Biochemist: The target is a bacterial protein listed as an aryl-sulfate sulfotransferase, possibly just one domain of it, and the binder is an 86-residue minibinder.

Target: MSGGRIVKRSVLLAGHRTSVSIEEPFWDALKDMARARGLSLNSLIAQIDAERQDANLSSAIRVAVLAHYQDRDLAALRAG

Starting binder: MSEKQKKENREMIRKANRLFREQVRKALREKKITKKEARELSRFARKQFRKMDKAVDEGDLARYFEAFLEARKGIRALLELIRRNQ

Here is the predicted structure of the unmutated complex.
């Protein structure tokens, strides 16, 4: 079907509400990533926000999610 | 998708494809999967890797990630079969 619907969500970062617009598959993966790390969704987003450099928040989230799962899958394939 | 990202994603696709095929061949040699399973897993993964490659050419990160998530299901299925038959 489509490459993913854009979903807009309001999140609280350092006492300020911030709007994040990303594709639903990225959003779902971000939730799974937070769960896997034992973090709330807000805490994970705050970590990504604090670590980003030249990207806006939505782009930083996409990159972080992609890197997280690609690294794990490649490691599992190499070990397996 | 930037040109740097395209290059990184193409390299990731090539590496993942190579490692996946190596693991399928190993699992088949070790009789942890059947020939039918090897063919089905390989066909599914090849389809998703081609979708990812096309998404890179089109600069479409969302389609790339969607196809990656499908490829991931194939990788997990292979690794689970290997784990169960150790």
């Amino acid at each position: 079907m489509s490459g993913g619907r854009i979903v807009k969500r309001s999140v609280l970062l350092a006492g300020h509400r911030t709007s994040v617009s990303i594709e639903e598959p990225f959003w779902d993966a971000l939730k799974d990533m937070a769960r896997a790390r034992g973090l709330s969704l807000n805490s994970l987003i705050a970590q990504i926000d604090a670590e980003r450099q030249d990207a806006n928040l939505s782009s930083a989230i996409r990159v972080a999610v992609l890197a997280h799962y690609q690294d794990r899958d490649l490691a599992a394939l190499r070990a397996g | 998708m930037s040109e740097k990202q395209k290059k990184e994603n193409r390299e990731m696709i090539r590496k993942a494809n190579r490692l996946f095929r190596e693991q399928v061949r190993k699992a088949l040699r070790e009789k942890k999967i059947t020939k039918k399973e090897a063919r089905e897993l390989s066909r599914f993964a090849r389809k998703q890797f081609r979708k990812m490659d096309k998404a890179v050419d089109e600069g479409d990160l969302a389609r790339y990630f969607e196809a990656f998530l499908e490829a991931r299901k194939g990788i997990r299925a292979l690794l689970e079969l290997i784990r169960r038959n150790q």

Where does the binder sit?

Structural biologist: Its first and third helices lie against a mostly helical surface, running from a hydrophobic patch around target F26 and L66, past Y69, Q70 and D73, to L74 and L77. The structures, and the direction of every change in binding, come from computation, with no measurement to confirm them.

Biochemist: Taking mutations as the binder's throughout, what does R72K do?

Structural biologist: The candidate ranks lower than the start. Binder R72, in the third helix, lies against target Y69 and forms a salt bridge with D73. With lysine, no reliable pose emerges, so positive charge alone seems insufficient.

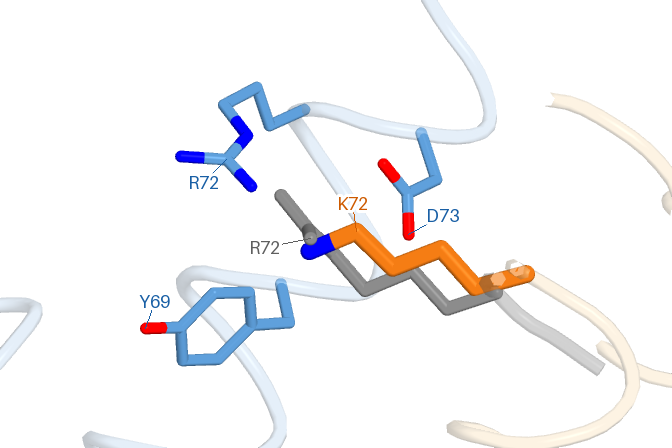
R72K is shown with target Y69, R72 and D73, with the old side chain gray, the new one orange and target residues blue. These views use one predicted model apiece and draw its polar contacts as dashes; the text goes by what most predictions agree on, which may be fewer bonds.

Biochemist: And R72P?

Structural biologist: The modelled interaction gets weaker, and the binder's placement is again uncertain. Proline cannot form the salt bridge and probably disturbs the helix.

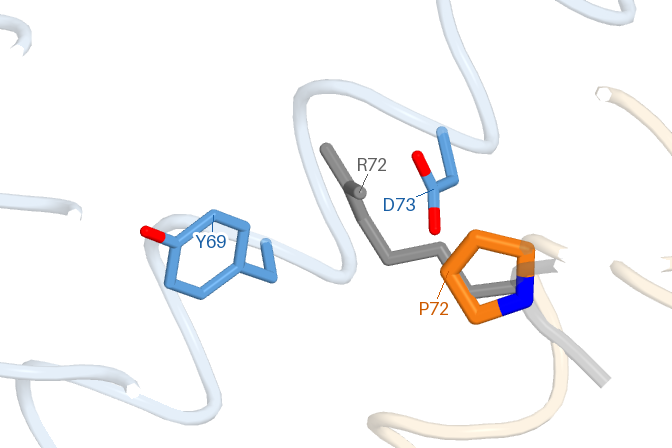
R72P is laid onto the earlier pose, beside target Y69 and D73.

Biochemist: What about E8K?

Structural biologist: It ranks higher and becomes the running best. Neither side chain at this first-helix position keeps steady contact with the target, so contacts don't explain the gain.

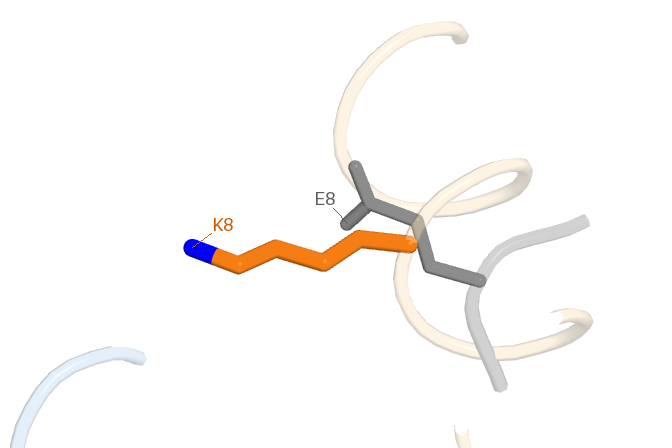
E8K is shown with no target residue close enough to draw.

Biochemist: How do R18K and K35R fare together?

Structural biologist: The modelled interaction gets stronger, and both join the running best. These charge-preserving swaps, in the first and second helices, have no lasting target contact before or after. Which one helps, and why, is unclear.

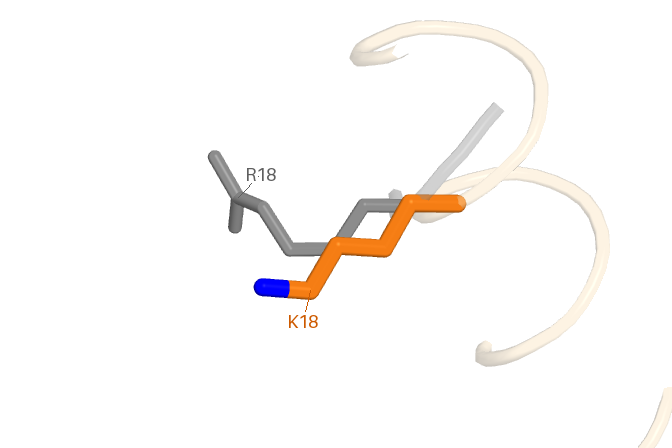
R18K is shown with no target residue within drawing range.

Biochemist: What comes of K15I with L79A?

Structural biologist: That candidate ranks far lower. Binder K15, in the first helix, only grazes target L74 and R78, while L79, in the third, rests on target A76. The variant has no dependable pose. Alanine may be too short to reach A76, but either mutation could be responsible.

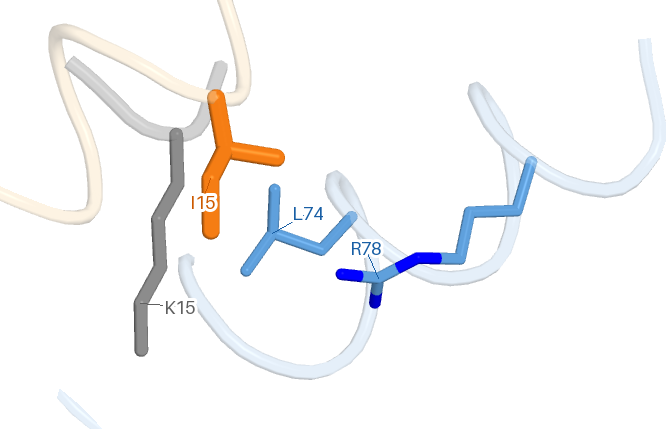
K15I is shown near target L74 and R78.

Biochemist: And M12L with L79V?

Structural biologist: The modelled interaction gets much weaker. Binder M12, in the first helix, fits against target Q70 and L74, and L79 against A76. Both replacements stay hydrophobic but have less reach, and no clear binding arrangement survives. This pair cannot separate their effects.

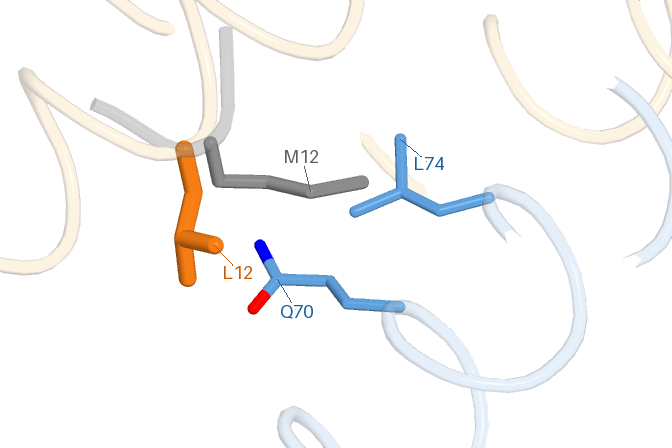
M12L is shown beside target Q70 and L74.

Biochemist: How does L61S compare?

Structural biologist: It ranks lower. Binder L61, at the start of the third helix, nestles against target F26 and R62, whereas serine hardly reaches them. A small polar group probably leaves that patch poorly covered.

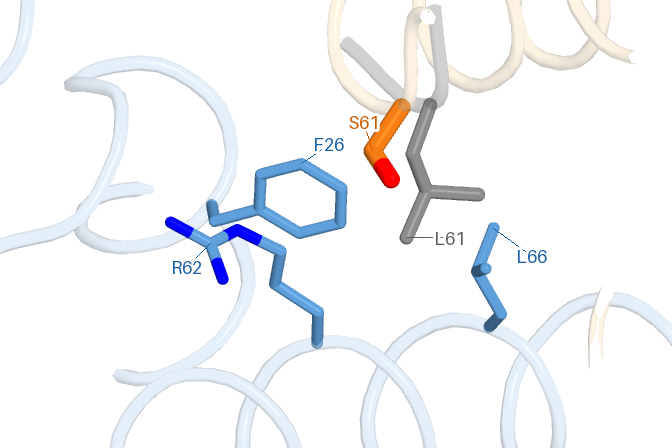
L61S is shown with target F26, R62 and L66.

Biochemist: And L61F?

Structural biologist: The ranking is essentially unchanged, so leucine stays. Phenylalanine keeps target F26 and R62 and adds V63 and L66, and binder F68 also picks up target L66. There is apparently room for a ring, but the extra contact brings no predicted benefit.

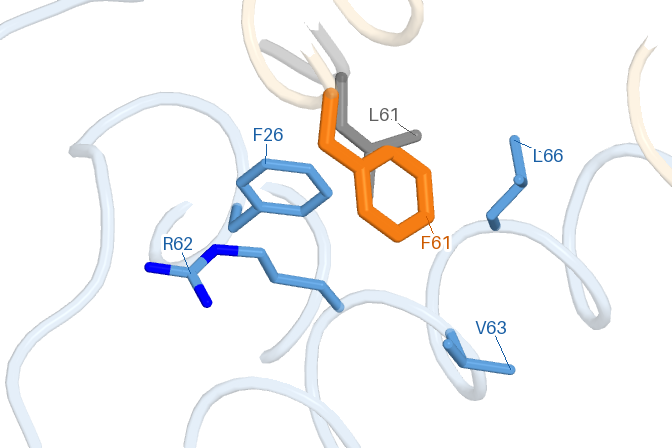
L61F is shown among target F26, R62, V63 and L66.

Biochemist: What happens with Q23E and L28F?

Structural biologist: They rank far below the running best. Both are in the first helix, where Q23 hydrogen-bonds to the backbone of target L77 and touches G80, and L28 has no steady target partner. The variant cannot be placed reliably. Glutamate lacks glutamine's side-chain hydrogen-bond donor, which may matter, but a bulkier residue 28 could also disturb the binder's fold.

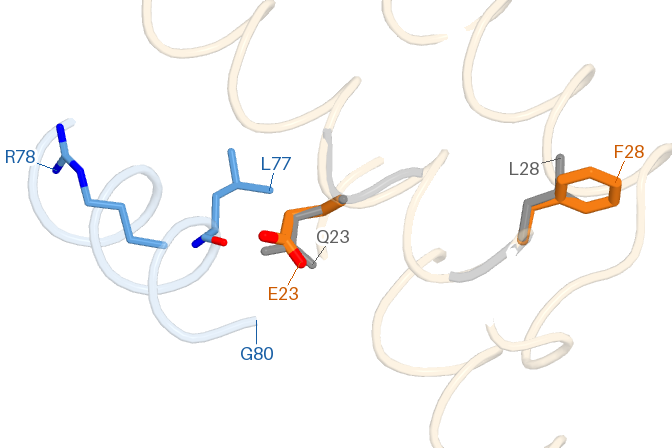
Q23E and L28F are laid onto the earlier pose, with target L77, R78 and G80.

Biochemist: What about F65L?

Structural biologist: The modelled interaction gets weaker. From the third helix, binder F65 covers target P25, F26, A29, V65 and L66. Leucine keeps F26 and L66 and gains R62, but loses the rest. Binder A62 also leaves target E23, although binder L19 and F68 gain target L74 and L66, respectively. The broad ring seems to fill this hydrophobic patch better.

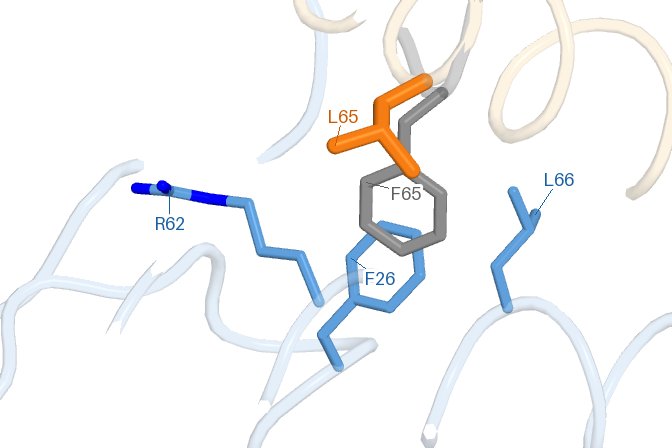
F65L is shown with the old binder laid onto the new pose, near target F26, R62 and L66.

Biochemist: And F65V with I75V?

Structural biologist: This candidate ranks much lower, with no trustworthy pose. Valine is smaller still at 65, and further along that helix it shortens binder I75, which leans on target L77. Lost hydrophobic packing is a plausible cause, though each mutation's share is unknown.

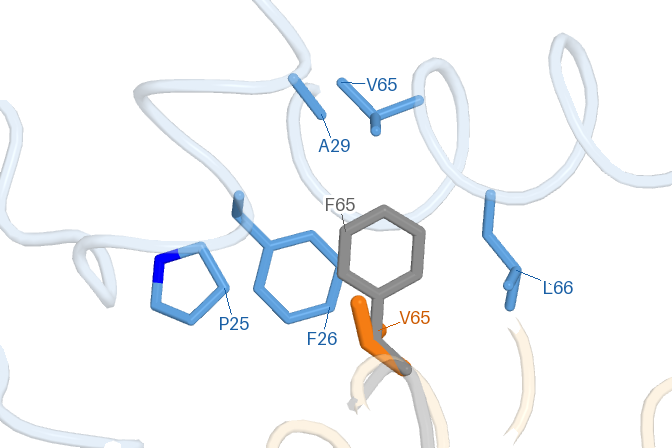
F65V is laid onto the earlier pose, among target P25, F26, A29, V65 and L66.

Biochemist: What does M12L do alone?

Structural biologist: The modelled interaction gets far weaker. Methionine's contacts with target Q70 and L74 give way to an uncertain pose, perhaps because leucine's shorter, branched shape fits badly. M12L could therefore account for the earlier paired loss, leaving the effect of L79V open.

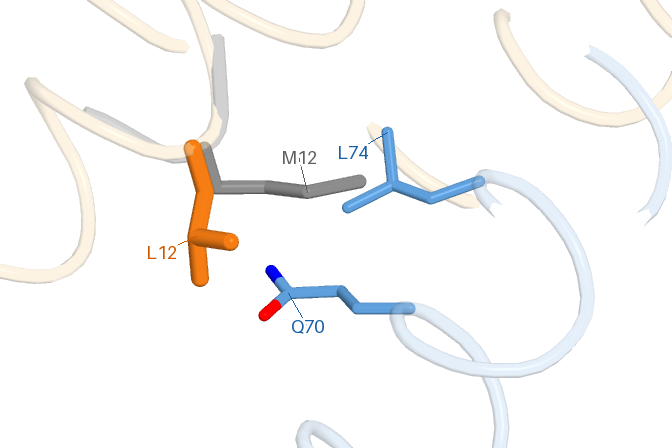
M12L is shown next to target Q70 and L74.

Biochemist: How does R72K fare in the present running best?

Structural biologist: It ranks far lower. Here the binder's arginine pairs with target D73, despite lying near the target's own R72, and lysine again yields no convincing pose. Arginine's longer reach and flat guanidinium group may suit D73 better than lysine's amine.

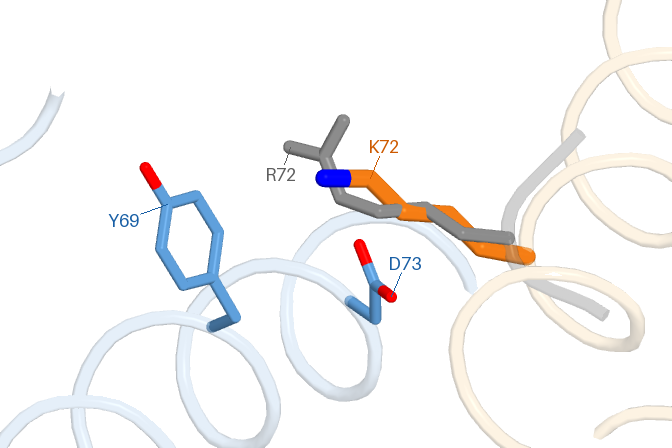
R72K is shown beside target Y69 and D73.

Biochemist: What about M12F?

Structural biologist: The modelled interaction gets much stronger, making this the running best. Phenylalanine meets the same target residues as methionine, Q70 and L74, and binder F68 gains contact with target L66. Given leucine's result, hydrophobicity alone isn't enough. Reach and a broad packing face probably count.

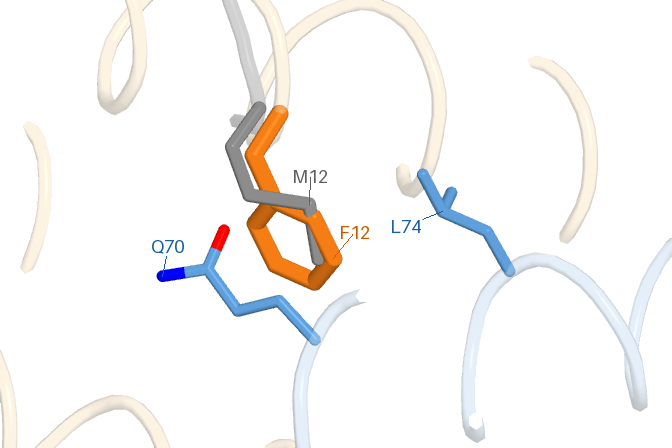
M12F is shown against target Q70 and L74.

Biochemist: And Q86K?

Structural biologist: The ranking holds level, and the mutation isn't kept. This is the binder's last residue, outside the helices, and neither side chain steadily engages the target.

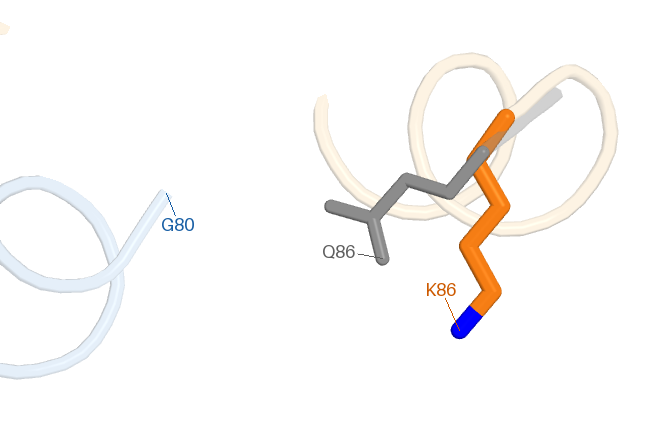
Q86K is shown with target G80.

Biochemist: What does D60R do?

Structural biologist: It ranks about the same, so aspartate stays. Binder D60, in the loop before the third helix, just brushes target S2, and arginine finds no regular partner. So marginal a contact apparently tolerates a charge reversal.

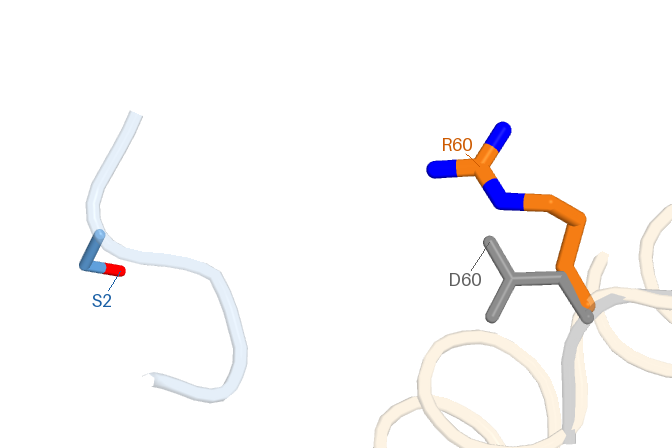
D60R is shown near target S2.

Biochemist: And R63M?

Structural biologist: The modelled interaction hardly changes, and the running best stands. Binder R63, in the third helix, skims target S2 and G3, and methionine skims only G3. Binder E66 loses its hydrogen bond to the backbone of target G4, and binder F68 loses contact with target D73, suggesting these contribute little.

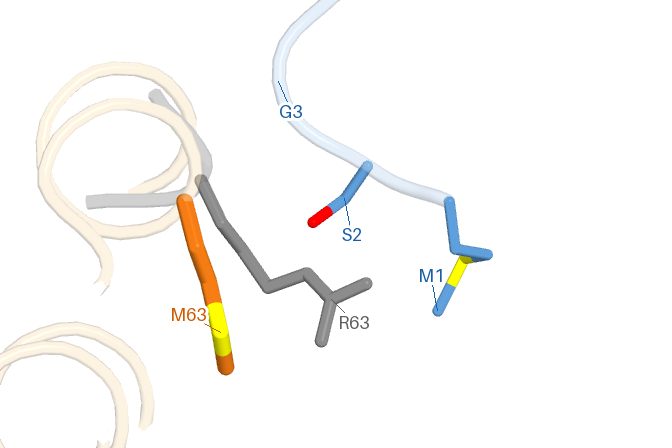
R63M is shown with target M1, S2 and G3.

Biochemist: What about E66Q with R72E?

Structural biologist: The pair ranks level with the running best and isn't adopted. Binder Q66 still touches target G3 but lacks the G4 hydrogen bond. Binder E72 loses target Y69 and sits near the like-charged D73, yet forms a salt bridge with the target's R72. Binder F68 also loses target L66. The new bridge may compensate, so position 72 need not be positive, at least alongside E66Q.

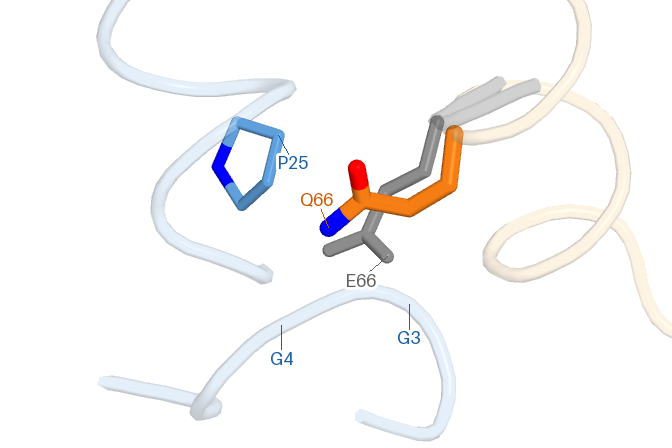
E66Q is shown near target G3, G4 and P25.

Biochemist: Which design is best overall?

Structural biologist: The one carrying E8K, M12F, R18K and K35R. It ranks far higher than the start, and its interface is predicted with confidence.

Final binder: MSEKQKKKNREFIRKANKLFREQVRKALREKKITRKEARELSRFARKQFRKMDKAVDEGDLARYFEAFLEARKGIRALLELIRRNQ

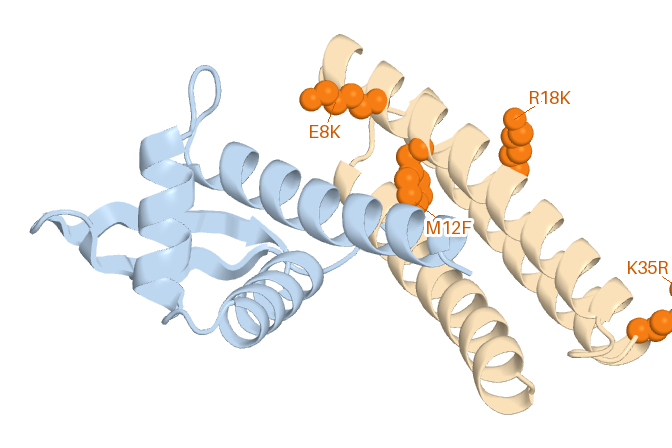
The final complex is shown with the target pale blue, the binder pale orange and the side chains that differ from the start as orange spheres.

Biochemist: So what does this target want from a binder?

Structural biologist: The predictions favor phenylalanine at binder 12, against target Q70 and L74, phenylalanine at 65, over the patch around target F26, and a large hydrophobic residue at 61. At 72 they favor arginine paired with target D73, though glutamate paired with target R72 is tolerated alongside E66Q.

Binder Y64 hydrogen-bonds to target Q70, F68 lies against target Y69, and L19 against L77, but none is varied. Q23, I75 and L79 seem worth keeping, although they change only in paired mutations. The gains from mutations at 8, 18 and 35 remain unexplained.

The predictions argue against leucine at 12 or 65, serine at 61, and lysine or proline at 72. Even a conservative swap can be costly here, so shape appears to matter as well as charge and hydrophobicity.